# A minibinder against a Lactobacillus DUF1508 protein

The target was the DUF1508 domain-containing protein from Lactobacillus sp. KimC2.

Target sequence: MTTKSKYLIQVTDSENNKVYFEREEKWRLYFSSALFIAKLFDTYEEAEKTAKVVKKSVRKTSKVEITYTKEEKC

Starting binder sequence: GPANDAARRPRRVRVELTLDGRPQTVDLELVPGEIVFVTLPAKPGATLTINRVLDPNGNDVPHKVFVGRRKTEDEPTIIFVLQVAAPDDPQ

Backbone model:
Amino acid sequence: MTTKSKYLIQVTDSENNKVYFEREEKWRLYFSSALFIAKLFDTYEEAEKTAKVVKKSVRKTSKVEITYTKEEKC
Amino acid sequence: GPANDAARRPRRVRVELTLDGRPQTVDLELVPGEIVFVTLPAKPGATLTINRVLDPNGNDVPHKVFVGRRKTEDEPTIIFVLQVAAPDDPQ
């Protein structure tokens, strides 16, 4: 079993609905409400780079946050 | 403050689960409130049920859990995501 620190990107709209950044593919950003689908970034810096792109792509009223998580591989 | 320091310290939990009909346990050390992704090797089509999350005394630990599947490049896996409740967010 190995443990690694990871980061994910959460987007919360003005009605407090939450989605998680899943992937960027061919000019599109994909999000999911299912937490287990969220992309896990290896470093905060990598997550931050993508979060800046996400922030430009969502409504100004949406909050974009980078959340610490951890991954256990069994 | 000091009252919350103990609640934020790592704690041990035992996850009782059933993977493809076989009971198993996974022991984790985690911080209450922390989101933990746990990946398990699994055959395609495998099912996973999280039965209990216990402290070392065998008591249920309040938590949220989600089960899902992620593609990996080389091997199929199944995932559960666990968040043990923190005292200042008991929901």

Every structure described here, and every gain, loss or neutral effect, is a computational estimate rather than a measurement.

## The paired strands and the adjoining loop

The first trial combined the binder mutations I35L and T39R, and the modelled interface improved. Position 39 lay in the binder's third strand, whose backbone paired with target E72 and C74. Arginine preserved that pairing, reached along target E71 and K73, and formed a salt bridge with E71. In the preceding loop, the new leucine kept isoleucine's contact with target L35 and its backbone hydrogen bonds to T69 and K70, but no longer rested against T69. Binder F66 also came to touch target L35. The salt bridge was a plausible source of the gain, although neither mutation was tested alone. This variant became the working design.

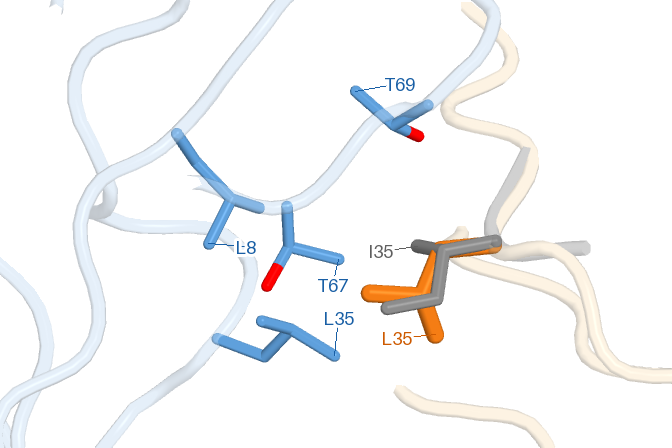
Binder I35L near target L8, L35, T67 and T69, with the old side chain gray, the new one orange and target residues blue. The close-ups each come from a single predicted structure, whose polar contacts are dashed; the description keeps to bonds found in a majority of the models.

L35I, F37I and G68A together were predicted to be severely damaging, leaving no reliable binding arrangement. Binder F37, in the third strand, had lain against target L8, L35, L40, T69 and E71, while G68, in the fifth, only grazed target F36. Since the starting design had formed an interface with I35, suspicion fell more on the lost aromatic ring or the added methyl group at 68.

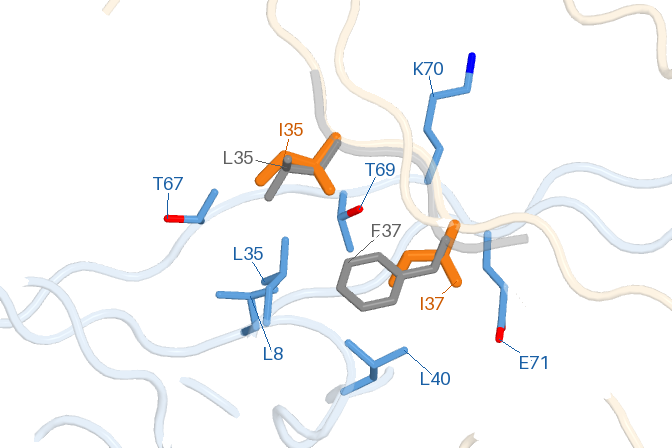
Binder F37I and L35I with target L8, L35, L40, T67, T69, K70 and E71.

With E34I and L40V, the modelled interface deteriorated sharply. The binder's loop residue E34 had leaned on target Y68, and its strand residue L40 on target C74. Both replacements were shorter and beta-branched, which may have disturbed the two ends of the paired segment, but the complex was too uncertain to show how.

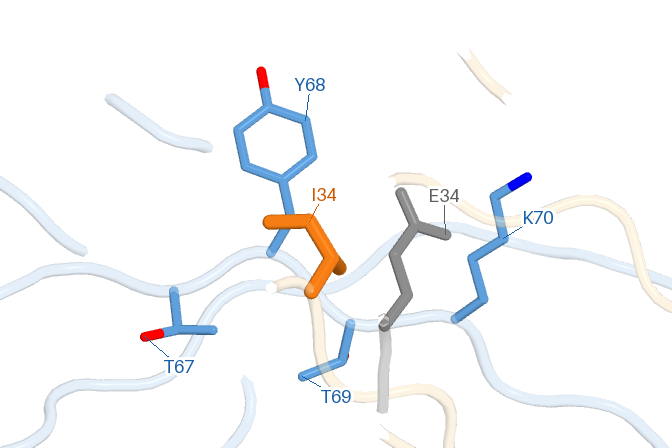
Binder E34I beside target T67, Y68, T69 and K70.

E34W on its own was expected to hurt greatly. Tryptophan found no lasting partner to replace glutamate's contact with target Y68, and the neighbouring binder L35 lost its backbone hydrogen bond with target K70. The change at 34 seemed to have loosened the start of the strand pairing.

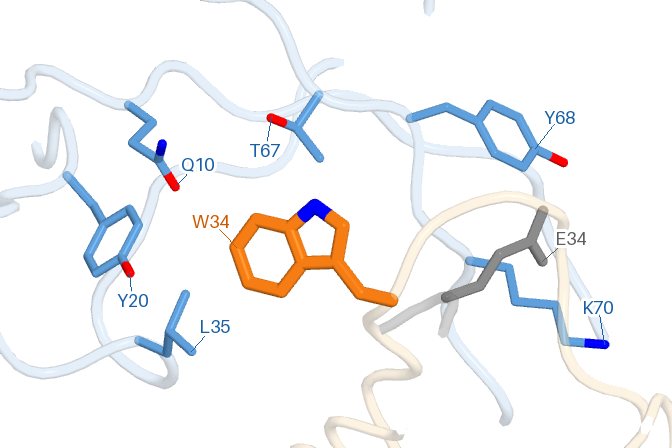
Binder E34W among target Q10, Y20, L35, T67, Y68 and K70.

The next trial introduced L35V, V36I and V38L, and the predicted damage was large. These binder positions, in the loop and third strand, had touched target L35, K70 and E72, respectively. All stayed hydrophobic, yet the binder could no longer be placed with confidence. Shape apparently mattered here, though the effects could not be separated.

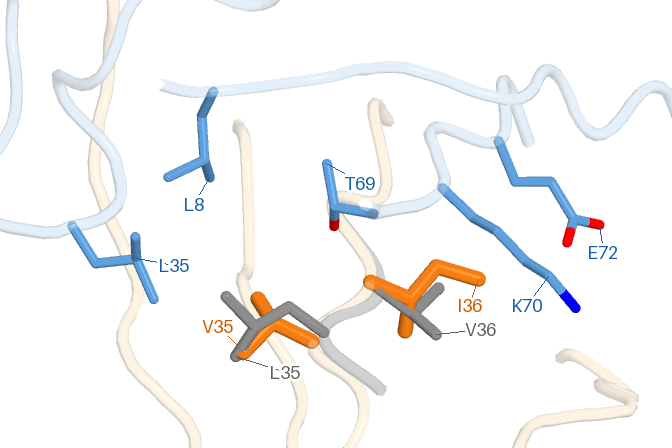
Binder L35V and V36I with target L8, L35, T69, K70 and E72.

Pairing F37W with F66M made the modelled interface deteriorate drastically, and no dependable complex emerged. Both binder phenylalanines, in the third and fifth strands, had met target L35. The larger indole at 37 may not have fitted between target L8, L35 and L40, but a contribution from the methionine could not be excluded.

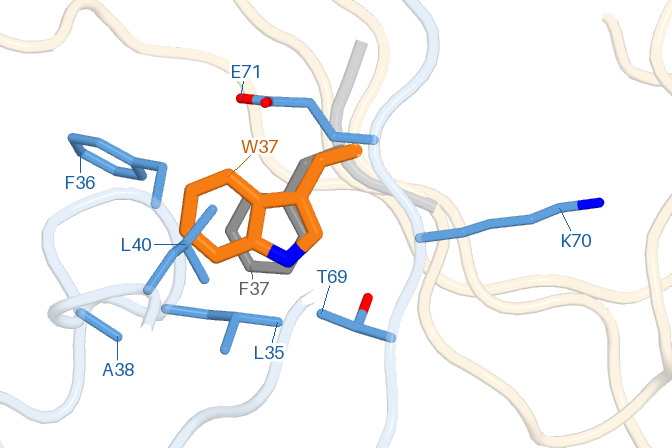
Binder F37W with target L35, F36, A38, L40, T69, K70 and E71.

R39Y with R69Q was predicted to be damaging. Binder Y39 retained the backbone pairing and the contacts with target E71 and K73, but offered E71 a neutral hydrogen bond in place of a salt bridge. At binder loop position 69, arginine had brushed target F36 and I37, and glutamine brushed only F36. Losing the charge pair was the likelier cause, and the working design kept both arginines.

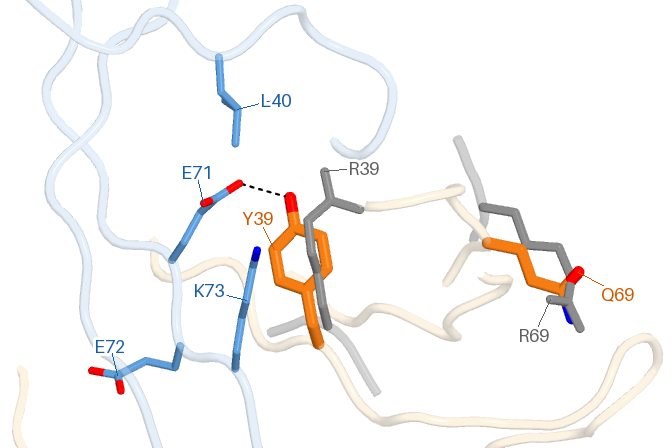
Binder R39Y and R69Q, shown with target L40, E71, E72 and K73.

L35F and G68A were expected to hurt badly. The binder's leucine had fitted against target L35, and its glycine lay at the edge of target F36. Enlarging either could have crowded this hydrophobic patch, but the variant gave no trustworthy structure in which to check.

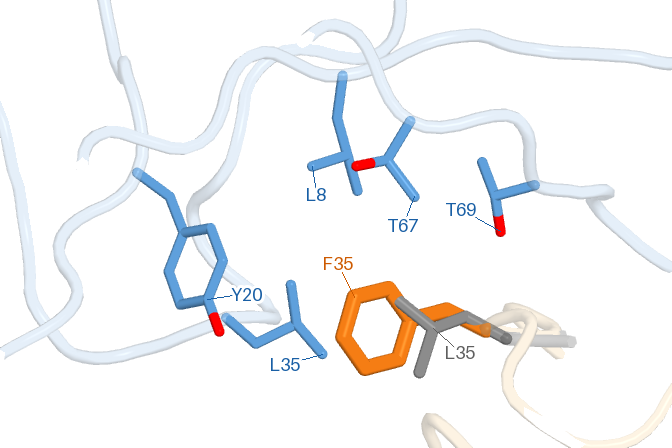
Binder L35F near target L8, Y20, L35, T67 and T69.

## The flanks of the paired strands

L40F was predicted to be tolerated, with essentially no change. Phenylalanine touched target C74 as the binder's leucine had, suggesting room for a ring at this end of the strand. However, binder P41 lost contact with C74, and R39 no longer lay along target E71 and came close to the like-charged K73. The working design retained leucine.

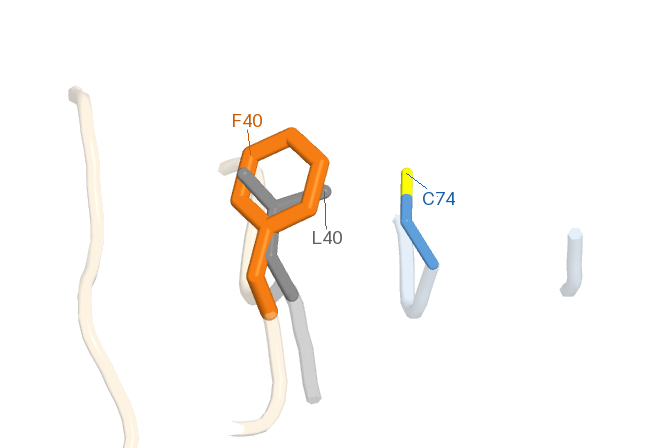
Binder L40F next to target C74.

When L28I and E34N were made together, the modelled interface deteriorated. In the binder's second strand, L28 had rested against target E72, whereas isoleucine only skimmed K70 and E72. N34 did not maintain the contact with target Y68, and binder L35 lost its backbone hydrogen bond with K70, as it had with W34. New contacts from binder V31 to target Y68, T69 and K70 evidently did not compensate.

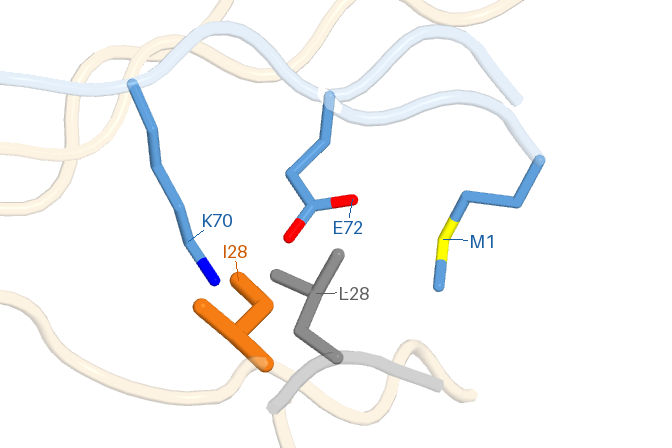
Binder L28I with target M1, K70 and E72.

L35E combined with R69K was predicted to be highly damaging, and the binder's placement became uncertain. Lysine conserved the charge at a loop position with only glancing contacts to target F36 and I37. Glutamate, by contrast, put a charge where leucine had met target L35, making it the more probable culprit.

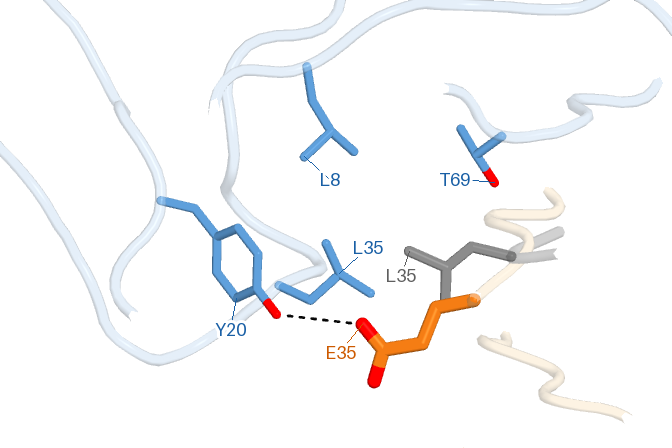
Binder L35E near target L8, Y20, L35 and T69.

## Around the target helix

The binder loop mutation T72E was expected to help, and it entered the working design. Neither threonine nor glutamate made a persistent contact with the target, and elsewhere binder V36 ceased to touch target K70. The contacts did not explain the gain.

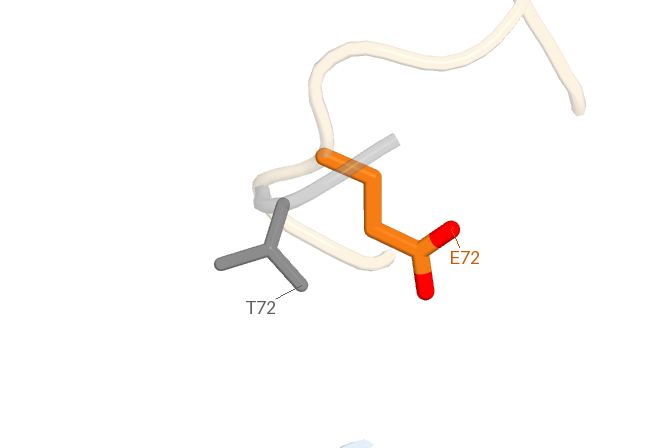
Binder T72E, with no target residue close enough to be drawn.

With F37I, V67G and R69H, the modelled interface deteriorated so far that no credible arrangement remained. In the working design, binder F37 reached target L8, L35, F36, L40, T69 and E71, while V67 and R69 merely skirted the helix around target F36. Isoleucine probably could not cover the same surface as the ring, although glycine at 67 might also have destabilized the binder's fifth strand.

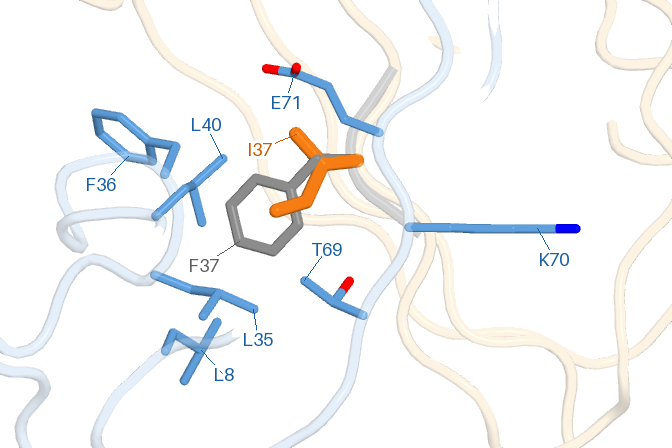
Binder F37I with target L8, L35, F36, L40, T69, K70 and E71.

R69M and I79T were predicted to be advantageous, and both were carried forward. Binder M69 still grazed target F36, though no longer I37. In the binder's sixth strand, threonine lay against F36 as isoleucine had, so a smaller, partly polar residue could serve there. Binder F37 also lost its contact with target E71. These modest shifts neither explained the improvement nor showed which mutation produced it.

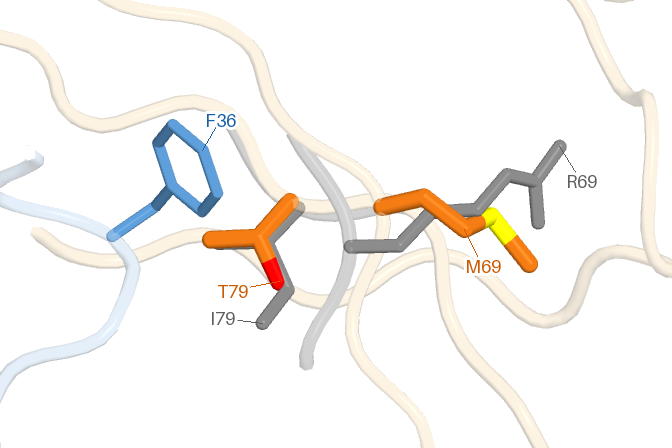
Binder I79T and R69M, shown with target F36.

L35E was then tried alone, and it was expected to hurt severely. The binder's leucine had joined a nonpolar contact with target L35 to backbone hydrogen bonds with T69 and K70. With glutamate, no convincing complex was found, probably because a carboxylate is costly to remove from water and press against a hydrocarbon surface. This mutation therefore needed no help from R69K to do large predicted damage.

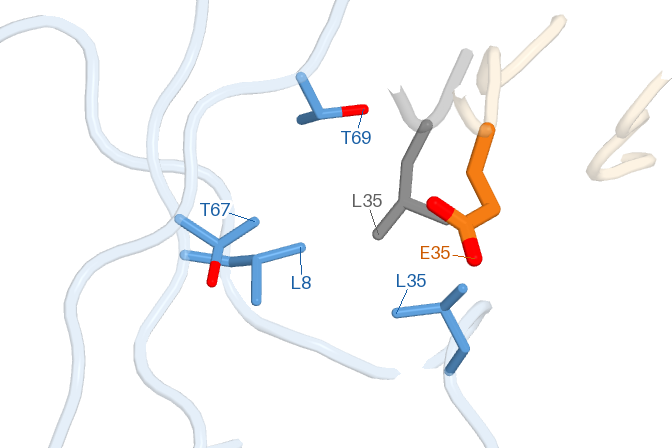
Binder L35E beside target L8, L35, T67 and T69.

The single mutation G68W made the modelled interface deteriorate steeply. Binder G68 had only just met target F36, and tryptophan left the docking unresolved. The light contact may have reflected a lack of room for a side chain, an interpretation consistent with both earlier variants containing G68A.

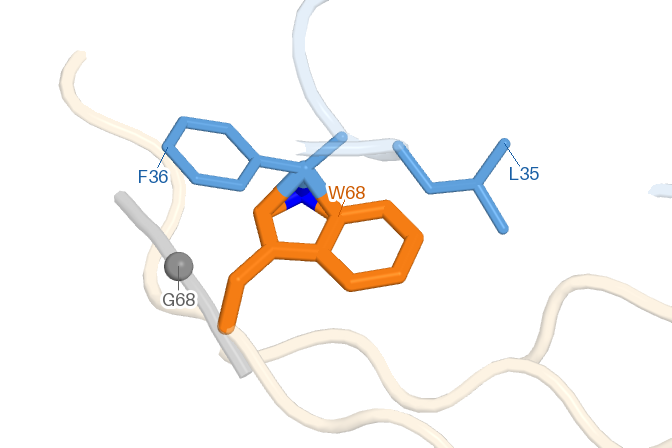
Binder G68W near target L35 and F36.

## The patch around target L35

For L28V together with L35E, the prediction was heavy damage, with no well-defined complex. Valine shortened the binder side chain that had reached target E72, while glutamate again replaced the leucine facing target L35. Because L35E had been enough by itself, this trial said little about valine.

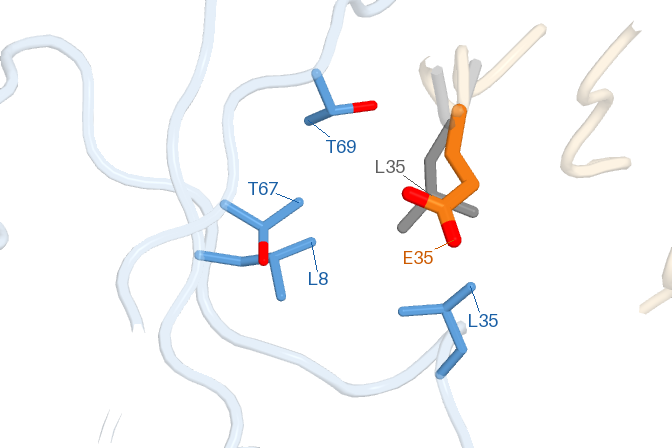
Binder L35E with target L8, L35, T67 and T69.

L35R, R39G and F66I were expected to hurt greatly. They put a charge at binder position 35, removed the salt bridge to target E71 and replaced another side chain touching target L35. The binding geometry could not be established. The result fitted a preference for a nonpolar residue at 35, but the accompanying mutations prevented a clean test.

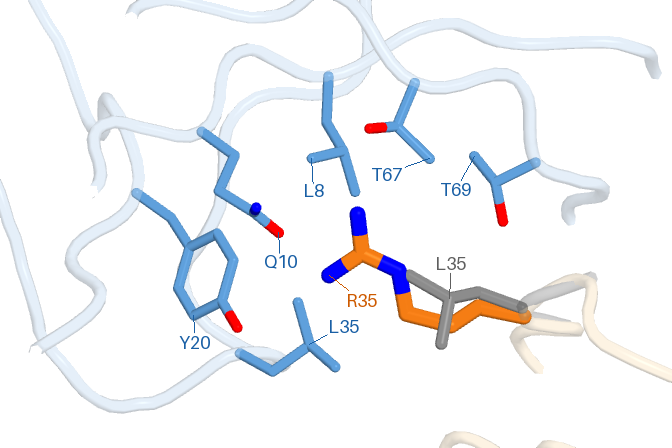
Binder L35R, with the variant laid onto the earlier design's pose, near target L8, Q10, Y20, L35, T67 and T69.

With N4S, F66E and T77E, the modelled interface improved. Binder F66 had touched only target L35, whereas glutamate lay along A34, L35 and F36 and formed a hydrogen bond to the backbone of L35. Exposed backbone NH groups at the start of a helix suit a carboxylate, which may explain why glutamate fitted here but not at binder position 35. In the sixth strand, binder E77 gained a faint contact with target K73, while position 4, in the binder's helix, had no regular target contact before or after. E66 offered the clearest explanation, although it was not isolated. All three mutations joined the working design.

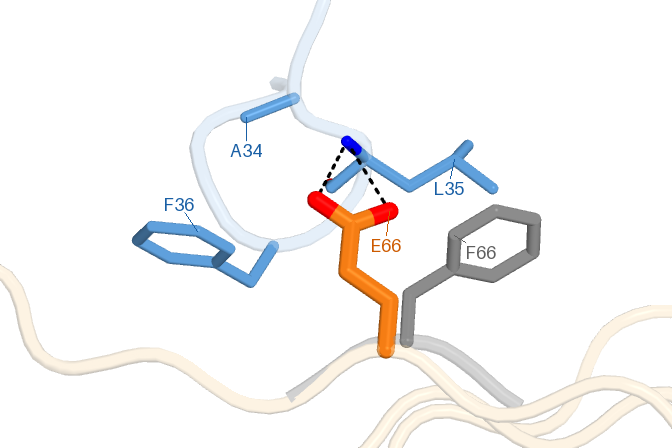
Binder F66E with target A34, L35 and F36.

## The complete interface

That working design was the best overall, carrying N4S, I35L, T39R, F66E, R69M, T72E, T77E and I79T. Its interface was confidently modelled and predicted to be far better than that of the starting design.

Final binder sequence: GPASDAARRPRRVRVELTLDGRPQTVDLELVPGELVFVRLPAKPGATLTINRVLDPNGNDVPHKVEVGMRKEEDEPEITFVLQVAAPDDPQ

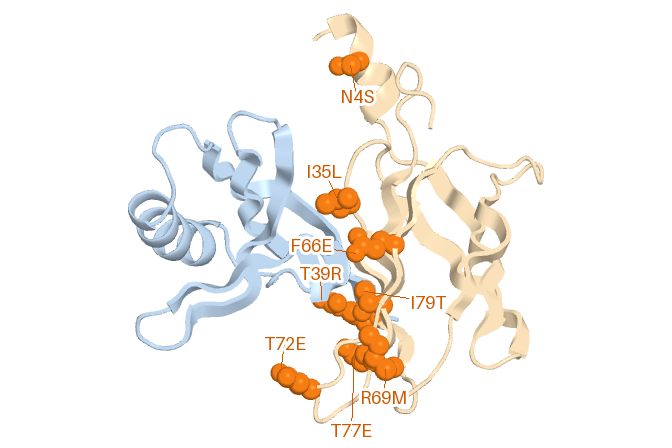
The whole final complex, with the target pale blue, the binder pale orange and the side chains that differ from the start as orange spheres.

## What the target wants from a binder

The predictions favored a binder that paired its backbone with target T69 to C74, through positions 35, 37 and 39, while covering the adjacent hydrophobic patch. Leucine suited binder position 35, against target L35, and phenylalanine suited 37, against target L8, L35, F36 and L40. Every variant that replaced F37 fared much worse, although each carried other mutations. Arginine was favored at 39, where it could form a salt bridge with target E71.

On the flanks, the models favored binder E34 beside target Y68, and L28 and V38 against target E72. Leucine or phenylalanine served at 40, next to target C74. Along the target helix, the best design used E66 to bond with the backbone, G68 at the edge of F36, T79 and V81 as compact contacts to F36, and R70 to touch F36 and I37 and bond with the backbone of I37.

The clearest things to avoid, each predicted to be severely damaging on its own, were glutamate at binder position 35 and tryptophan at 34 or 68. More broadly, the predictions favored charged side chains where the target offered an opposite charge or exposed backbone, and closely fitting nonpolar ones at the centre of the patch.